The target is a STAS-like domain-containing protein from Alcaligenaceae, possibly just one domain of it, and the binder is a 113-residue nanobody.

Target: MDIYLKEFSRSPVLGQRHTARPIRDHINAELKAGHHVMINFRGIEVTQSFADELVGALVLEHGPEVISRISFAECSEASKGILVFVIRDRVRQRAIAASQLATTGPFPFSPRPMRHIA

Starting design: EVQLVESGGGVVQPGGSLRLSCVASRIDVSRNTMAWYRQTPGNQRDWLATIGSFGLKLYADSVKGRFTVSRDNAKNTVYLQMNSLRPEDTALYYCRDSRTDYWGQGTLVTVSS

Modelled complex:
Amino acid sequence: MDIYLKEFSRSPVLGQRHTARPIRDHINAELKAGHHVMINFRGIEVTQSFADELVGALVLEHGPEVISRISFAECSEASKGILVFVIRDRVRQRAIAASQLATTGPFPFSPRPMRHIA
Amino acid sequence: EVQLVESGGGVVQPGGSLRLSCVASRIDVSRNTMAWYRQTPGNQRDWLATIGSFGLKLYADSVKGRFTVSRDNAKNTVYLQMNSLRPEDTALYYCRDSRTDYWGQGTLVTVSS
């Protein structure tokens, strides 16, 4: 599936999370169906907030593997930098959450009363 | 038609190293997201590593620090350097392009003493 961001904006800048959400939801449906997605940035600059909602949220939900099924086409250097930042930030956030789950698990290994009353 | 040909698999002892190659035709590896996967019998394909068109590299936790993805644009080839190999790395290894549903034949890696 090919998505051209210019089709979703009359402005050369896409800046708002609420504008990103319906596009992200469409991308997510295609990814869950096992399809690949190309996102074309021709004529469009994105803010960090928009890019994070569009792509960062997908990384947070699915993990870094999801990027293997997405192509980013015709990005400006500024948009490339923003994409790298939001992807890396959400990968780091997901890794921190996974480490916290491993530490606290469904059955904490501490000899504390909580485990015995559950 | 896009073709991806994996090679470089073989038998190696634990702790050893291998470099896998993925030669692409009719697709430019420098302009596409490329990825490596592996599969053991009876299991789904596991994602290992991704290299994006503008240089972003991402790794699965199971291989981070041991595997390195790279590419050679002049040869239209993506590589997976695998170090500190373990018996659980025994699998059929595939490369994949982000824009197509094509899976190559794969290359077999066997890690055993």

The nanobody sits across helices and a neighboring strand of the target. Its CDR2 supplies a greasy patch: F54 nestles among the target's F72, K80, L83 and V84, L56 rests on V84 and I87, L58 on I67 and I87, and T50 on I67 and S68. In CDR1, T33 touches S68 and hydrogen-bonds to the backbone of I70. Framework residue Y37 hydrogen-bonds to S68, W47 covers P64 and E65, and CDR3's S98 lies against R69.

Numbering runs sequentially along each chain, not by an antibody scheme, and every swap is in the binder. All structures and binding outcomes here are computed, not measured.

The T33→L + S53→R mutant is predicted to bind the target far worse. No reliable pose emerges, so its contacts are unknown. Leucine lacks threonine's hydroxyl for bonding to the target's I70 backbone, and arginine adds length and charge where S53 only grazes F72. Either could be responsible.

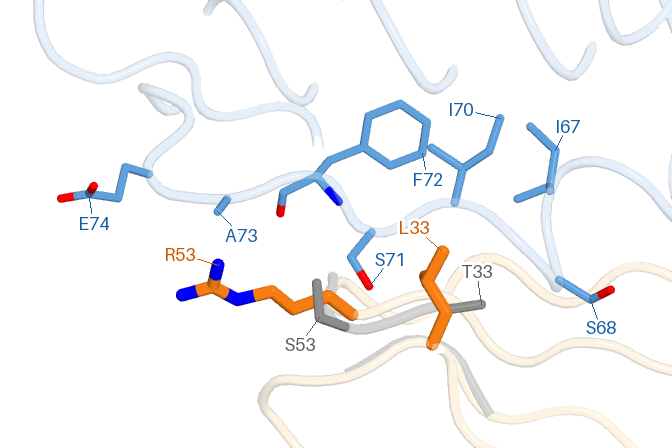
T33→L + S53→R laid onto the earlier pose near I70 and F72, with old side chains gray, new ones orange and target residues blue. Here and below, any dashes link polar atoms that lie close in one sampled model; the description keeps to bonds found in a majority of the models.

F54→Y + L58→I sharply compromises predicted affinity. Y54 gains a hydrogen bond to the target's F72 backbone and reaches C75, but leaves L83 and V84. I58 trades I87 for P64. Both retreat from the same helix, suggesting that the new bond is poor payment for lost hydrophobic contact.

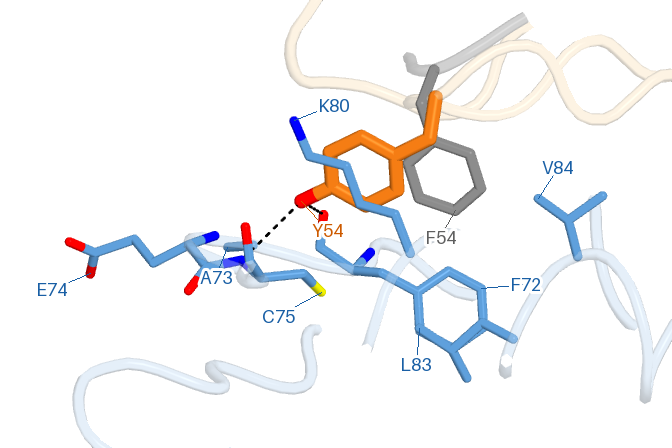
F54→Y beside the target's F72, C75, K80, L83 and V84.

With R99→E + T100→N, the binder ends up binding far worse in the model. E99 settles against the target's H36 and S71, which arginine only brushed, while position 100 stays out of contact. Elsewhere, T50 loses I67 and S98 loses R69. Putting a negative charge near the target's D2 may unsettle the fit.

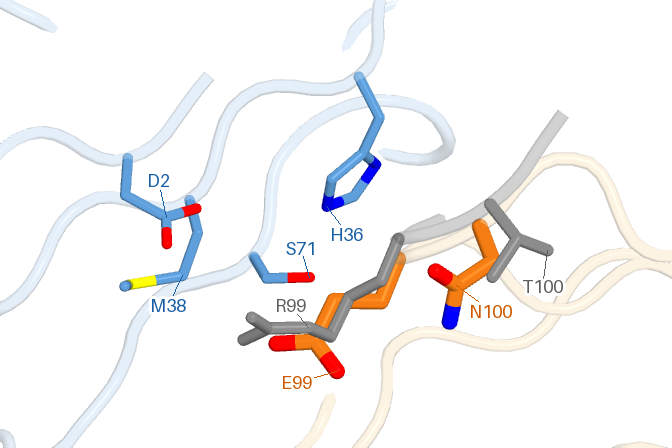
R99→E + T100→N with the target's D2, H36, M38 and S71.

The S53→T + T100→Y mutant is about level with the starting design in predicted binding. Threonine skims the target's F72 just as serine did, and tyrosine finds no lasting partner. The starting design stays.

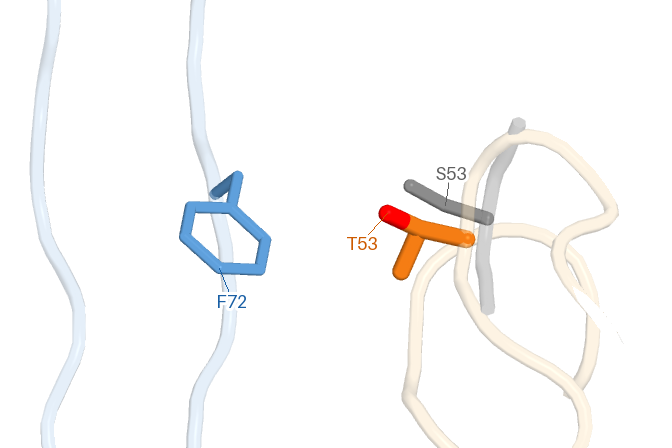
S53→T next to the target's F72.

Binding-wise, the R31→K + K57→T mutant is predicted to be improved, and it becomes the best design so far. Position 31 makes no stable contact either way, and T57 only brushes the target's R88. Removing a positive charge near that arginine could help, but the contacts offer little explanation. Both swaps carry forward.

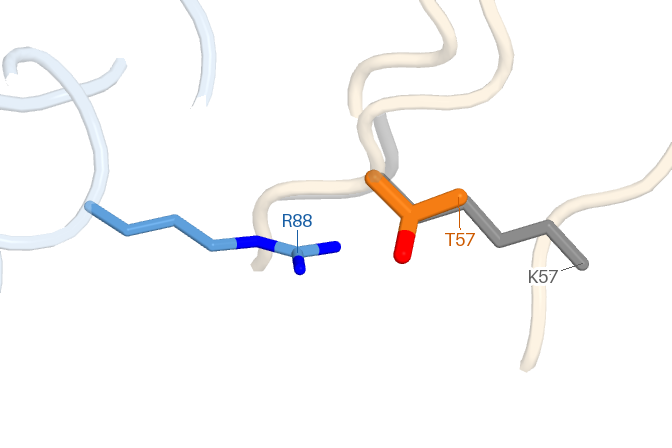
K57→T near the target's R88.

Basically, T33→W + S98→A pushes predicted binding steeply downward, leaving no trustworthy pose. In the best design so far, the binder's T33 hydrogen-bonds to the I70 backbone and its S98 to S71. This mutant removes both hydroxyls and probably crowds the target's strand with a large indole.

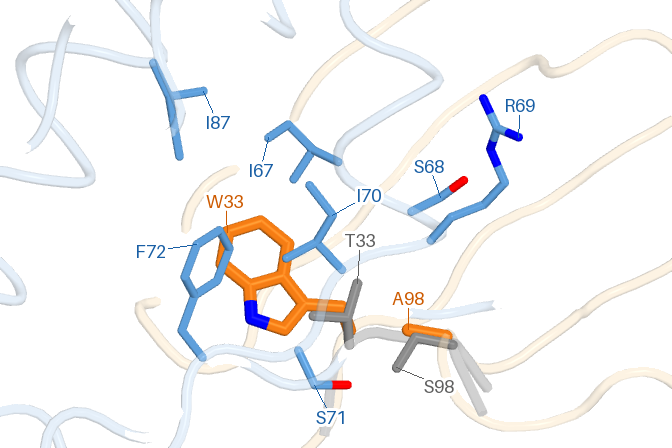
T33→W + S98→A around the target's S68, R69, I70 and S71.

The F54→S + L58→W mutant is expected to bind much worse, and the model cannot place it with confidence. Serine is too small and polar to replace a ring lying on the target's F72, L83 and V84. Tryptophan may be too big for leucine's spot among P64, I67 and I87.

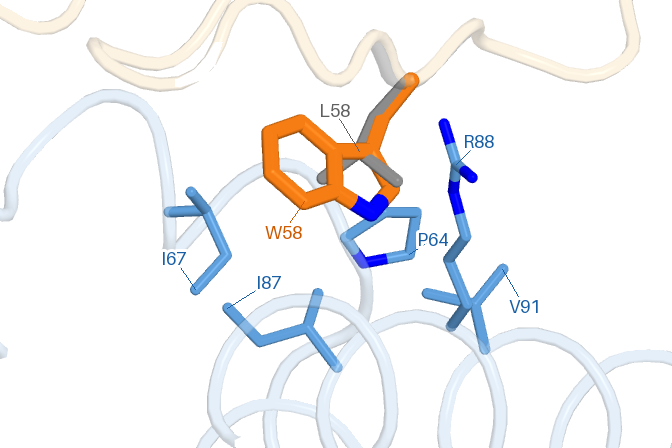
L58→W laid onto the earlier pose, with the target's P64, I67 and I87.

F54→Y + S98→A lowers computed affinity. Y54 keeps the target's F72, K80 and V84 but again lets go of L83. A98 loses the hydrogen bond to S71 and only skims R69. Both tyrosine mutants have now fallen behind, hinting that the added hydroxyl suits this site poorly.

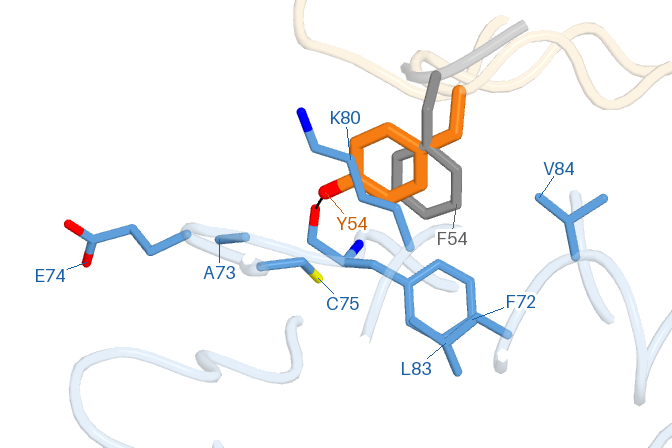
F54→Y among the target's F72, K80, L83 and V84.

As for T50→S + F54→D, the binder ends up with far weaker predicted binding and no dependable pose. Serine drops a methyl group where T50 meets the target's I67 and S68. Aspartate might seem a partner for K80, but it would put a charge among otherwise greasy neighbors, which is probably costly.

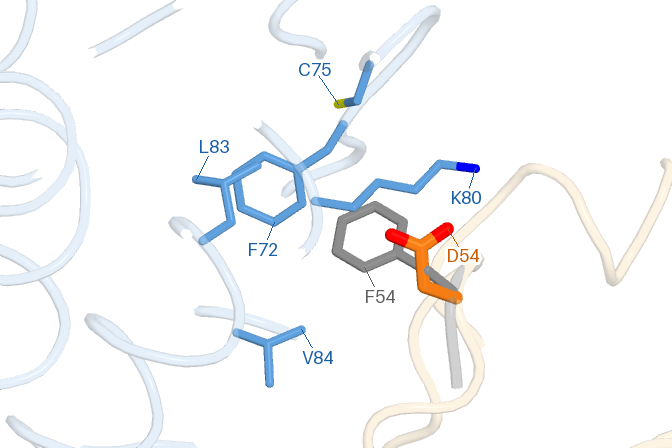
F54→D laid onto the earlier pose, with the target's F72, K80, L83 and V84.

The S53→Y + S98→A mutant is predicted to bind about as well as the best design so far, and neither swap is kept. Y53 reaches the target's K80, while A98 holds on to R69 without the bond to S71. Either that bond is dispensable or the tyrosine makes up for it.

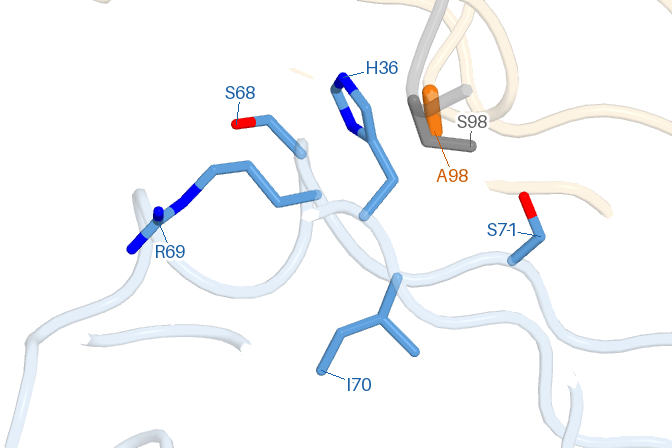
S98→A beside the target's H36, R69 and S71.

Binding-wise, the T57→V + L58→F mutant is badly impaired in the prediction, with no convincing pose. T57 only grazes the target's R88, whereas L58 fits against P64, I67 and I87, making phenylalanine the likelier culprit. A rigid ring may not fit where leucine does.

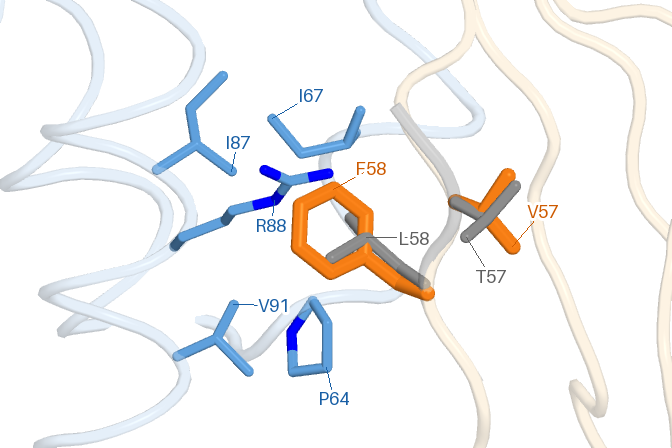
T57→V + L58→F near the target's P64, I67, I87 and R88.

Basically, T50→S + R99→Y pushes modeled binding downward. S50 loses the target's I67 and hardly reaches S68. Y99 spreads over H36, V37, M38 and S71 and hydrogen-bonds to the M38 backbone, but gives up the salt bridge to D2 that R99 makes in the best design so far. The broader contact apparently cannot cover these losses.

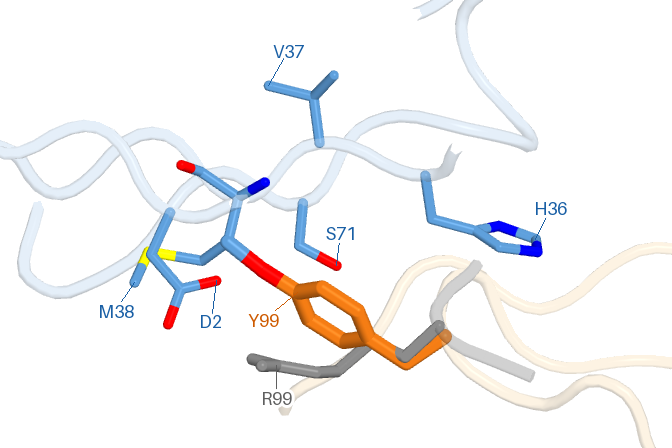
R99→Y with the target's D2, H36, V37, M38 and S71.

The F54→H + S98→H mutant is predicted to bind far worse, and its placement is uncertain. Histidine keeps a ring at 54, but a polar one, probably ill suited to the target's L83 and V84. At 98 it needs more room than serine beside R69 and S71.

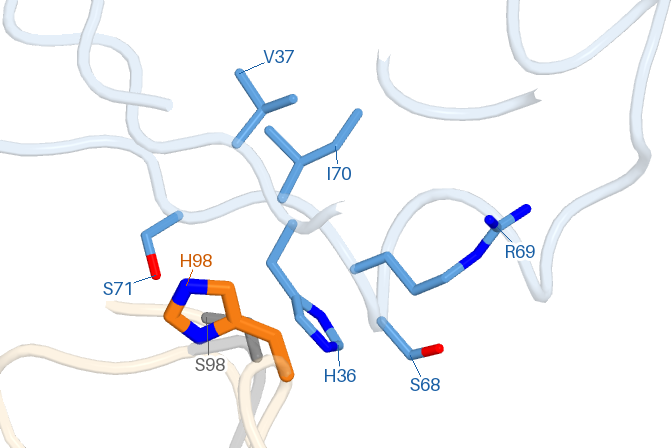
S98→H near the target's H36, R69 and S71.

N32→V + D101→G boosts predicted affinity, and both swaps join the best design so far. V32 grazes the target's S71 as asparagine did, and position 101 shifts its faint contact from G34 to H36. These contacts don't explain the gain, which might come from altered loop shape or the lost charge.

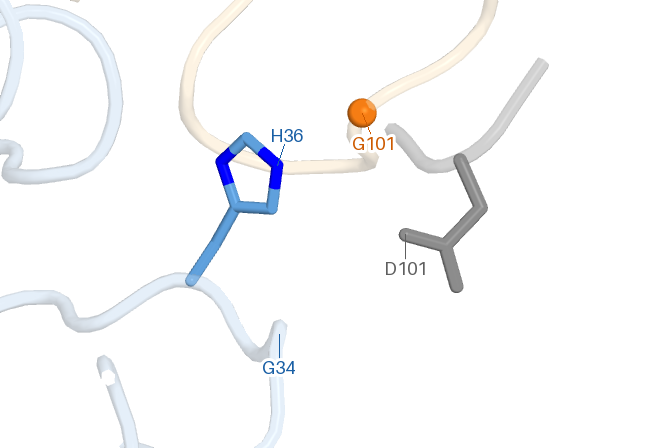
D101→G near the target's G34 and H36.

With T33→F + D97→S, the binder ends up binding much worse in the calculation, without a reliable pose. D97 only brushes the target's H36, while T33 holds the I70 backbone. Leucine, tryptophan and phenylalanine at 33 have all accompanied large drops, which points to a need for something small and polar, though each came with another swap.

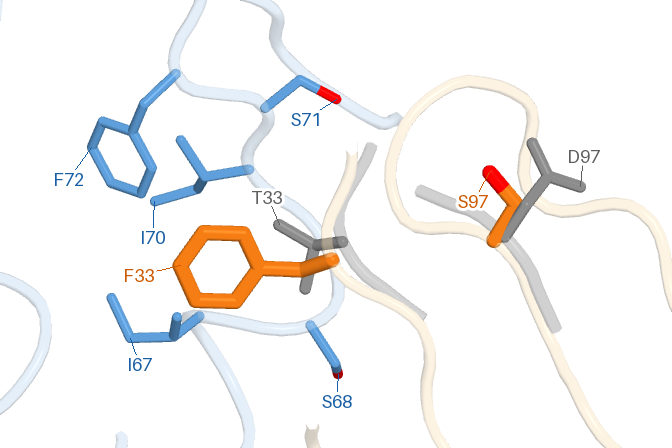
T33→F + D97→S with the target's S68, I70 and S71.

The F54→E + G101→L mutant is predicted to be a far weaker binder than the best design so far, and no clear pose forms. Like aspartate, glutamate brings charge to a mostly nonpolar site, and the target's K80 seems unable to compensate. Leucine may also constrain CDR3 near H36.

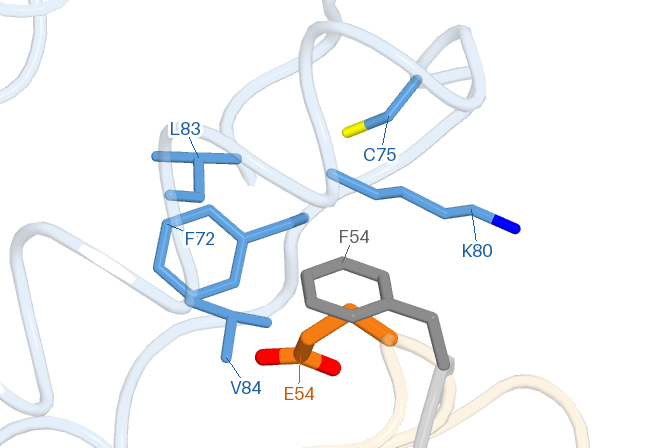
F54→E beside the target's F72, K80, L83 and V84.

Binding-wise, the G52→T + F54→I mutant is improved in the model and becomes the best design so far. I54 keeps all of phenylalanine's partners on the target, F72, K80, L83 and V84, so the site does not seem to need a ring. T52 lightly touches I67, the binder's S53 gains a hydrogen bond to the F72 backbone, and L58 loses I87. CDR2 appears to reseat, and the credit belongs to the pair.

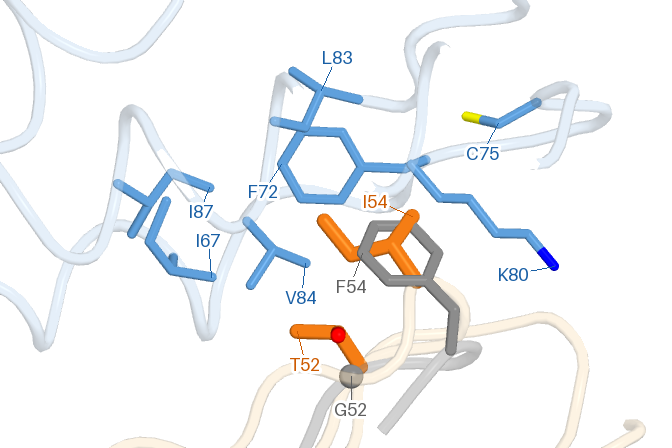
G52→T + F54→I with the target's I67, F72, K80, L83 and V84.

Basically, I54→T + R96→K pushes predicted binding downward, so neither swap stays. T54 holds the target's F72 and K80 but loses L83 and V84. K96 only skims H36, to which arginine was hydrogen-bonded. L58 regains I87, evidently too little to offset those losses.

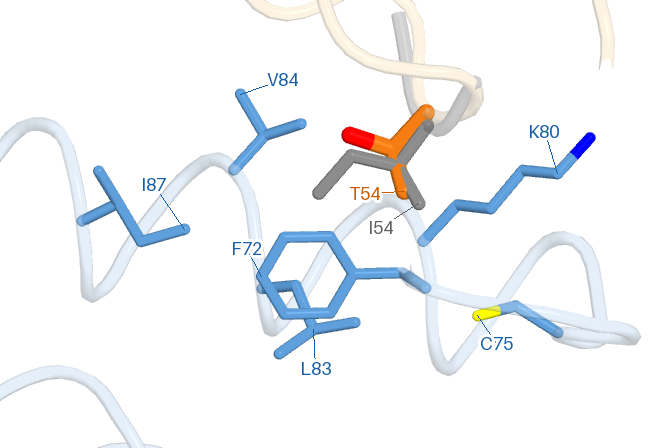
I54→T among the target's F72, K80, L83 and V84.

The overall best design carries R31→K + N32→V + G52→T + F54→I + K57→T + D101→G. It is predicted to bind far better than the starting design, with a confidently modeled interface.

Final design: EVQLVESGGGVVQPGGSLRLSCVASRIDVSKVTMAWYRQTPGNQRDWLATITSIGLTLYADSVKGRFTVSRDNAKNTVYLQMNSLRPEDTALYYCRDSRTGYWGQGTLVTVSS

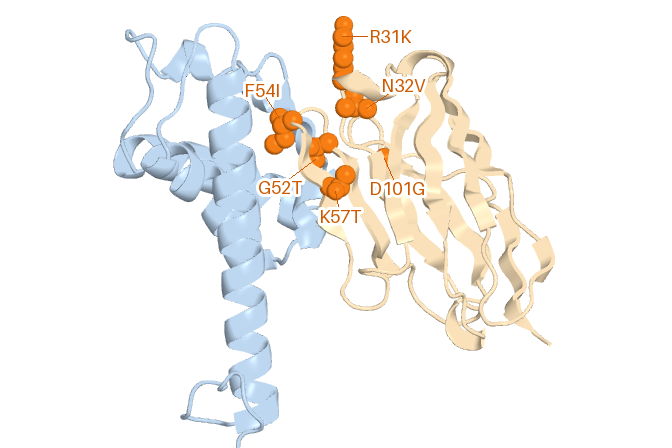
The whole final complex, with the target pale blue, the binder pale orange and the side chains that differ from the start as orange spheres.

So what does this target want? The predictions favor a nonpolar CDR2 patch against its helices. Binder position 54 does best with isoleucine or phenylalanine covering the target's F72, K80, L83 and V84, and every mutant with a polar or charged residue there falls behind, tyrosine included. Around it, the models favor L56 on V84, I87 and R88, leucine over a bulky ring at 58, and threonine at 50 to reach I67. Framework residues W47 and Y37 complete that surface, though neither was varied.

Along the target's strands, the predictions favor well-placed polar groups: a small T33 bonding to the I70 backbone, S53 to the F72 backbone, R96 to H36, S98 to H36 and S71, and a positive R99 pairing with D2. Positions 53 and 100 look tolerant of some change, as does 98 of alanine, and gains can come from swaps at the rim that hardly touch the target.

Since every mutant changes two positions, single-residue lessons remain inferences. Still, the predictions argue against bulk at 33 and 58, an acid at 99, and any trade of hydrophobic contact at 54 for an extra hydrogen bond.